# Mutating a nanobody against a ribosomal protein acetyltransferase

The target, ribosomal protein S18-alanine N-acetyltransferase from Limosilactobacillus (possibly one domain of it): MPYVGTETMRFAPRTVLIGHSMIIIRQATAGLIPSMVAIEKAIYGFVPWDNNAFEVELRHKRRLYLVAQDKENGQVLGFAGLSINDYEADSHVTNIGVLPSFQRQGLGSKLFDILMMVSRKCGMKTMSLEVRRSNIEAQSLYERLGFMKTRLRRHYYVDNGEDAYEMSLVLRGEQENHDGRQINSGI

The starting nanobody, numbered sequentially along its chain: EVQLVESGGGLVQAGGFLRLSCELRGSTFDKAYIAWFRQAPGKEREFVAGMSTTAHYAEFVKGRFTISRDNAKSTVYLQMSSLKPEDTAIYFCARAEHAGYPQRESFYDYWGRGTQVTVSS

This is the structural model for those sequences.
């Protein structure tokens, strides 16, 4: 049976070391929305999600938004969001952004690790996302995390008509294939 | 109960015009993001156009289709011109609470049943 949940998603804060910075990862609050919008502007040059979009998303009980903040100065360095589809047992990465000046230091990978953990705890079978065909770095990151390309969507992005790869991660299969012993365990 | 009711589909010759309508019932309209998707037989559903206060268009329809809204009627219109046989599809209306990524189907919480558009050569 797919996971069927009606509970509001919750996440206890975690502290991690990224580069030389102690980073606290916590559930986003409405007060941090301006910082998340600013990160989108810094990454894209435009704002795909305005304040209203984040407000709607933060209130949705089957969606979870995390922010990564520098523990010493409170600067928001990144954020990520997840949407749980209980019917299909799929969790979808709705949005992820890391401040350009802080990219390539492992924060994005850490945010994904946490989203994968949450997805497994919610009983999801798969995790899914879309990525621009031109974003080779993000594609490589997702492949290292175990995502596989499942489909090419032509003219997916409205801003420039760019194609997207749909990518998927099998969460149950990953647990069963973690160290390969399932396949070679003498069965 | 939230409903989206499409109308205005039909058969038209290439180069012709159609106007599709999508009425939102049972929910607040004025901030809703309403989009049109289409699906041809054997093909994947694809974003066509959408709007709240700002309009978005797929590249393949820019210059040919115009989206507009009438808040008094809780209705979004898709004016289709210069129609081509490859525009033949079922056109679906969909609603989301915001315009974060308009082409991402999982952001739409309500879908209409669709209206057929057939463009003959």

The site spanned the target's W49 loop, the helix carrying V56 and E57, strands bearing H92, T94 and E130, and a loop around Y156–V158. The nanobody's CDR3 made most of the contacts, helped by CDR2 and the framework. All structures and outcomes here were computed, and none was measured at the bench. Each round mutated the incumbent, the best design up to that point.

## CDR3 between the target's loops and strands

Round 1 introduced A99P/G100I in CDR3. A99 had no lasting target contact, while the backbone of G100 hydrogen-bonded to target W49. The variant ranked far worse than the incumbent. No reliable pose emerged; a rigid proline beside a branched isoleucine may have restricted the loop's shape.

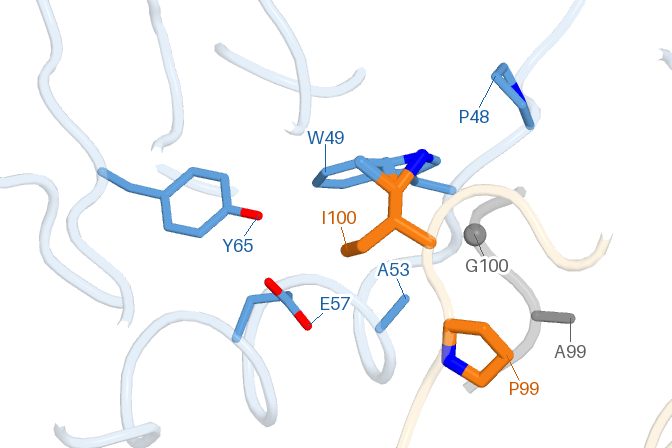
A99P/G100I near target P48, W49 and E57, with old side chains gray, new ones orange and target residues blue. Dashes in these pictures mark polar contacts in a single prediction; the text goes by what most predictions agree on, which may be fewer bonds.

Round 2 tried Q103I/R104V. Q103 lay against target Y156–V158 and hydrogen-bonded to that loop's backbone, while R104 touched target H92 and formed a salt bridge with target E130. This pair scored far below the incumbent and could not be placed with confidence. Hydrocarbon side chains can supply neither polar interaction, a plausible cause.

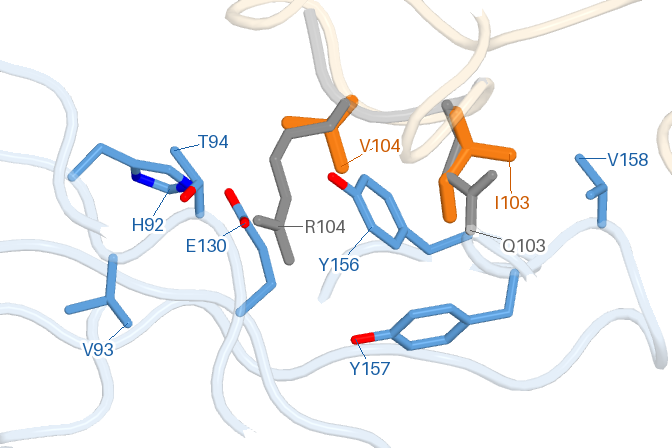
Q103I/R104V laid onto the earlier pose, with target H92, E130 and Y156–V158.

In round 3, E59Q/A99W/Q103F changed a CDR2 glutamate that grazed target N160 and G161, the uninvolved A99, and the glutamine against target Y156–V158. The design ranked worse. Its pose was uncertain, but the added aromatic bulk or the loss of a polar group at 103 could have been responsible.

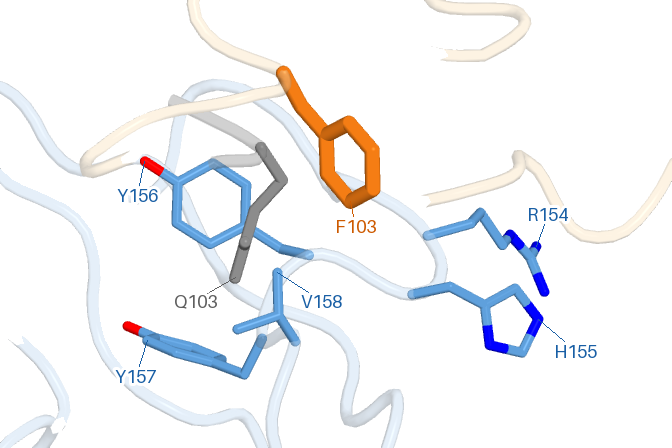
Q103F beside target H155, Y156, Y157 and V158.

G100S/R104S, in round 4, altered the binder residues bonded to target W49 and E130. It scored far below the incumbent. No dependable pose was found, and since serine is short and neutral, a missing salt bridge was a likely contributor.

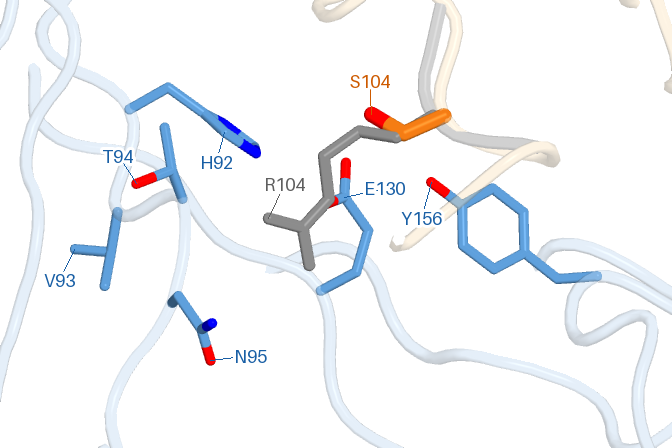
R104S laid onto the earlier pose, near target H92, T94 and E130.

Round 5 combined Y57W/R104N/S106E. Neither Y57 in CDR2 nor S106 in CDR3 had a steady partner, whereas R104 paired with target E130. The ranking was far worse, and the placement unreliable. Removing a positive charge and adding a negative one may have suited this acidic spot poorly.

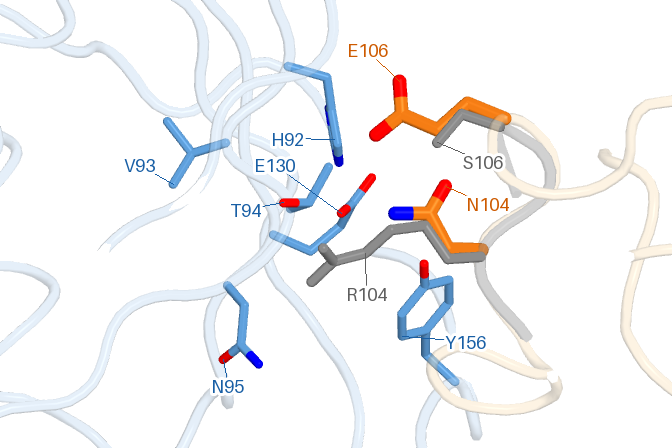
R104N/S106E laid onto the earlier pose, near target H92, T94 and E130.

Round 6 made H98E/Y101T/R104F. H98 sat against target W49, A53 and V56 and hydrogen-bonded to target E57; Y101 leaned on target W49, and R104 held the salt bridge. The variant fell far below the incumbent, without a trustworthy pose. Besides giving up the charge at 104, it shrank an aromatic contact and risked repulsion between E98 and target E57.

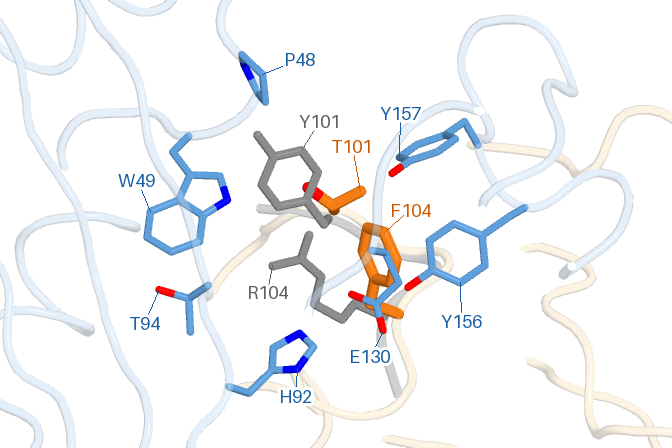
Y101T/R104F laid onto the earlier pose, with target W49, H92 and E130.

H98R/Q103P/F107R followed in round 7, replacing the histidine against the target helix, the glutamine on target Y156–V158, and a phenylalanine touching target W49 and T94. It ranked far worse. The pose was unresolved, though proline could have distorted CDR3, and the long, charged arginines may have fitted badly where rings had been.

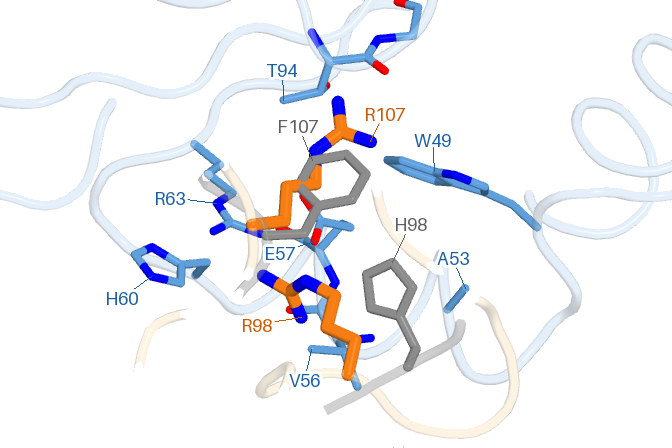
H98R/F107R laid onto the earlier pose, among target W49, E57, R63 and T94.

## The contact with target W49

Round 8 tested G100R/Y101F, changing neighbors that both met target W49. The result scored far below the incumbent, with no convincing placement. Either arginine's bulk or the loss of the tyrosine hydroxyl might have mattered.

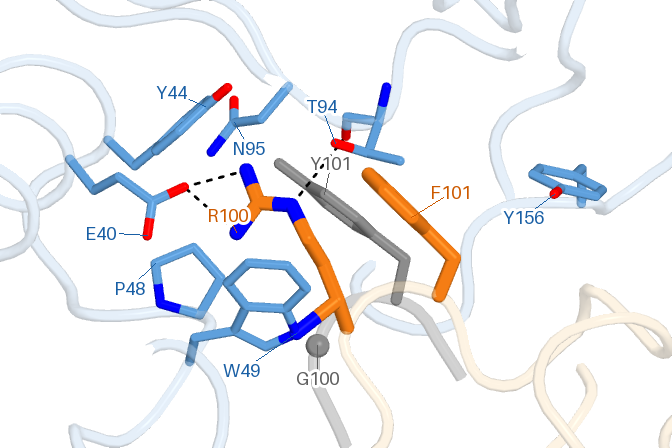
G100R/Y101F near target E40, P48, W49 and N95.

Round 9 used G100D/Y101F at the same contact with target W49. It too ranked far worse and lacked a credible pose. Opposite charges at 100 had fared alike, which cast suspicion on the shared Y101F, although this position might simply disfavor any charge.

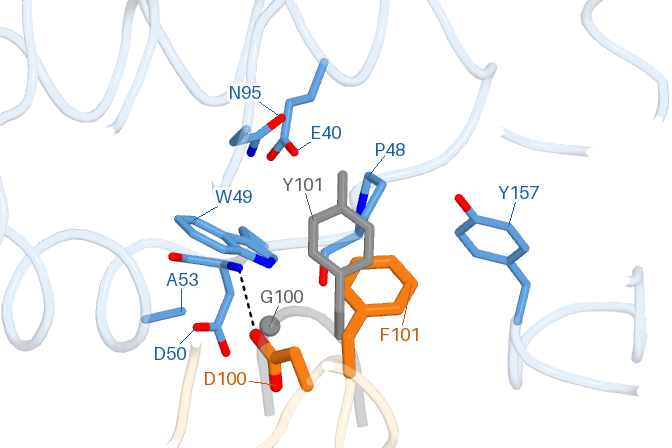
G100D/Y101F near target P48, W49, D50 and N95.

## CDR3 over the target's strands

In round 10, R104K/F107L replaced the arginine at target H92 and E130 and the phenylalanine on target W49 and T94. The design ranked far better and became the incumbent. K104 kept the salt bridge and the H92 contact, and L107 still met both of its predecessor's partners. Binder Y101 reached target N95, and binder S106 reached target H92. G100 lost its hydrogen bond, while Q103 now bonded to target Y156 through its own backbone. Smaller side chains of similar chemistry perhaps let CDR3 settle more comfortably, but neither mutation was tested alone.

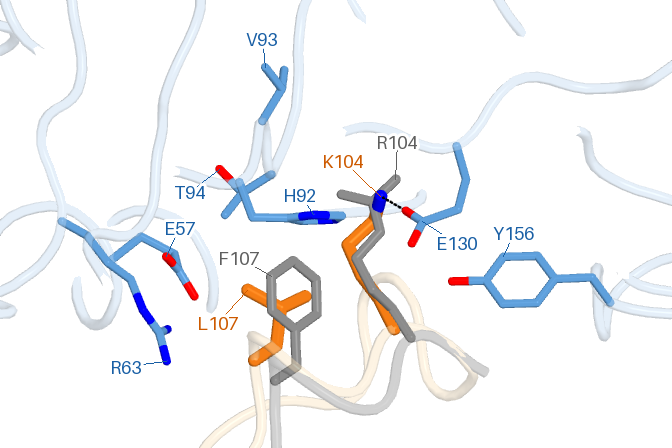
R104K/F107L with target R63, H92, T94 and E130.

Round 11 added G100T/Y101T/S106D. By then G100 only brushed target P48 and W49, while Y101 rested on both and hydrogen-bonded to target N95. S106 touched target H92 and made a backbone hydrogen bond to target R63. The variant scored far below the incumbent, and its pose was doubtful. Losing the ring at 101 or placing an acid at 106 could explain this, as both had featured in earlier setbacks.

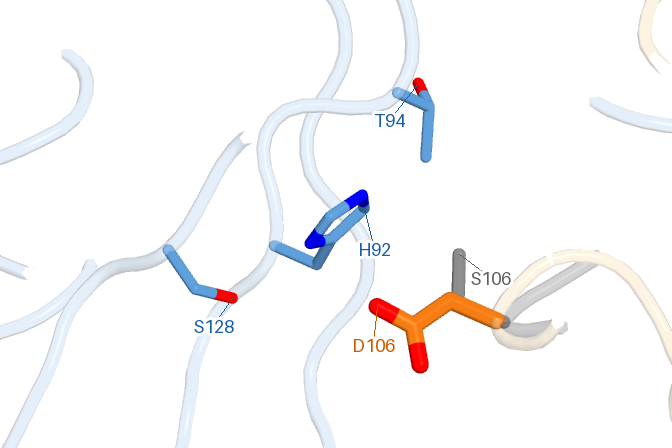
S106D near target H92, T94 and S128.

Round 12 brought E59Q/S106Y, changing the glutamate that skimmed target G161 and the serine at target R63 and H92. This ranked better and took over as incumbent. Q59 settled against target N160 and G161. Y106 kept the backbone bond and spread across target R63, S83, H92 and T94. The ring plausibly covered surface that serine left open, although Q59 may have contributed. In exchange, Y101 lost target N95, K104 lost target H92, and Q103 lost its backbone bond.

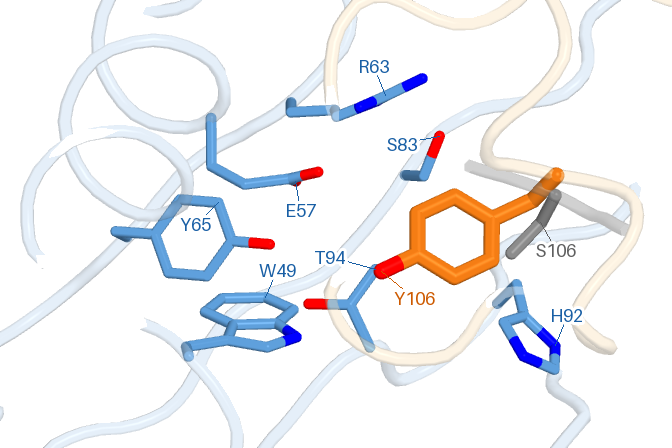
S106Y among target R63, S83, H92 and T94.

G100W/Y106H, in round 13, replaced the glycine at the edge of target P48 and W49 and the tyrosine spanning the target's strands. It scored far below the incumbent. The pose shifted, with W100 bonding to target W49 through its backbone and reaching as far as target E40, F54, Y65 and F79. H106 retained only target H92. Binder Y101 left target P48 and bonded to target E40, and binder E105 paired with target R153. The new contacts apparently could not make up for the disturbed fit.

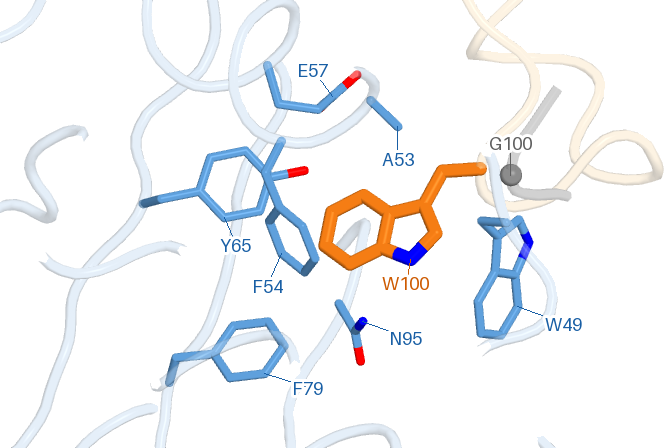
G100W among target W49, F54, Y65 and F79.

Round 14 tried Y106N/L107S. Y106 covered target R63, S83, H92 and T94, whereas L107 now only grazed target E57 and R63. The ranking was far worse. N106 kept just target H92, with a hydrogen bond, and S107 scarcely met target R63. Binder K104 gained bonds to the backbone of target V93 and T94, and binder E105 a salt bridge to target R153. These polar gains probably did not replace the tyrosine's broad coverage, though losing leucine may also have hurt.

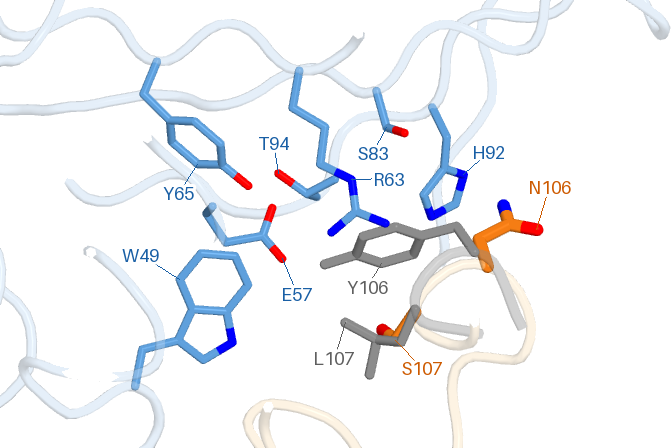
Y106N/L107S near target E57, R63, H92 and T94.

## The target's W49 and Y156 loops

Round 15 made Y57F/G100T/Q103E. Binder Y57 lightly touched target V158, G100 brushed target P48 and W49, and Q103 lay along target Y156–V158. The variant scored above the incumbent and replaced it. F57 remained peripheral, T100 nestled against target P48 and W49, and E103 kept the loop contacts while regaining a backbone bond to target Y156. A snugger fit at both loops was a reasonable explanation, with no single mutation isolated. G100T had also appeared in round 11, so that setback probably reflected its companions or the earlier background.

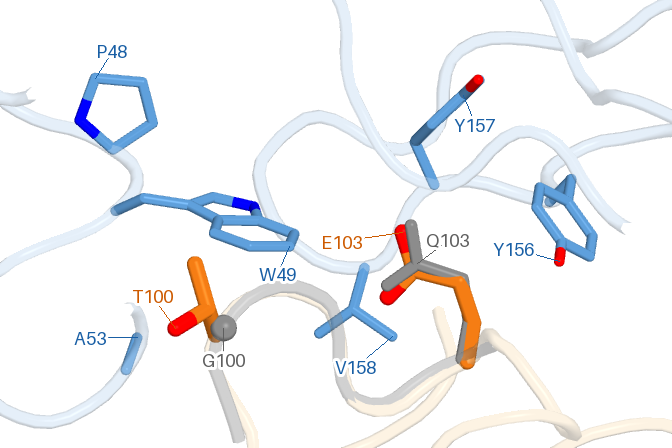
G100T/Q103E with target P48, W49 and Y156–V158.

## The assembled interface

The round 15 design was the best overall. It carried Y57F/E59Q/G100T/Q103E/R104K/S106Y/F107L, ranked far better than the start, and had a confidently predicted interface.

Its sequence: EVQLVESGGGLVQAGGFLRLSCELRGSTFDKAYIAWFRQAPGKEREFVAGMSTTAHFAQFVKGRFTISRDNAKSTVYLQMSSLKPEDTAIYFCARAEHATYPEKEYLYDYWGRGTQVTVSS

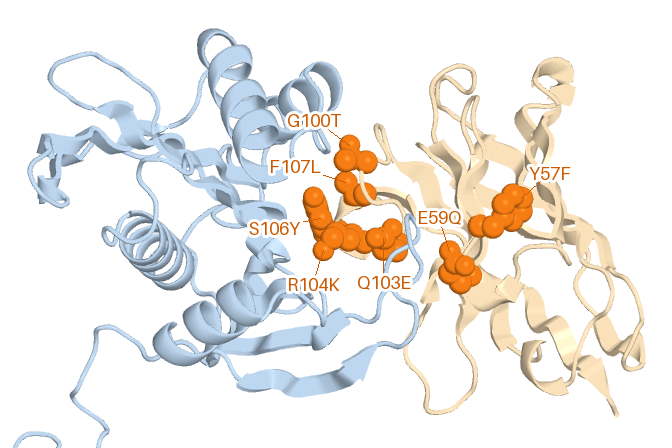
The whole final complex, with the target pale blue, the binder pale orange and side chains that differ from the start as orange spheres.

The predictions favored a CDR3 with a positive charge at 104 facing target E130, best as lysine alongside L107, and a tyrosine at 106 covering target R63, S83, H92 and T94. They also favored modest T100 and aromatic Y101 against target P48 and W49, glutamate or glutamine at 103 along target Y156–V158, and H98 hydrogen-bonding to target E57.

Around that core, binder F47, H56 and P102 offered rings to target V158, and neutral Q59 met target G161. Binder E44, E97 and D109 formed salt bridges with target R151, R59 and R63 respectively, although E44 also sat near the like charge of target E166.

Because mutations always came in groups, the cautions apply to combinations. The predictions disfavored designs with a neutral residue at 104, a bulky or charged one at 100, a hydrophobic residue or proline at 103, an acid or a smaller replacement for tyrosine at 106, or any of the tested changes to H98, A99 and Y101.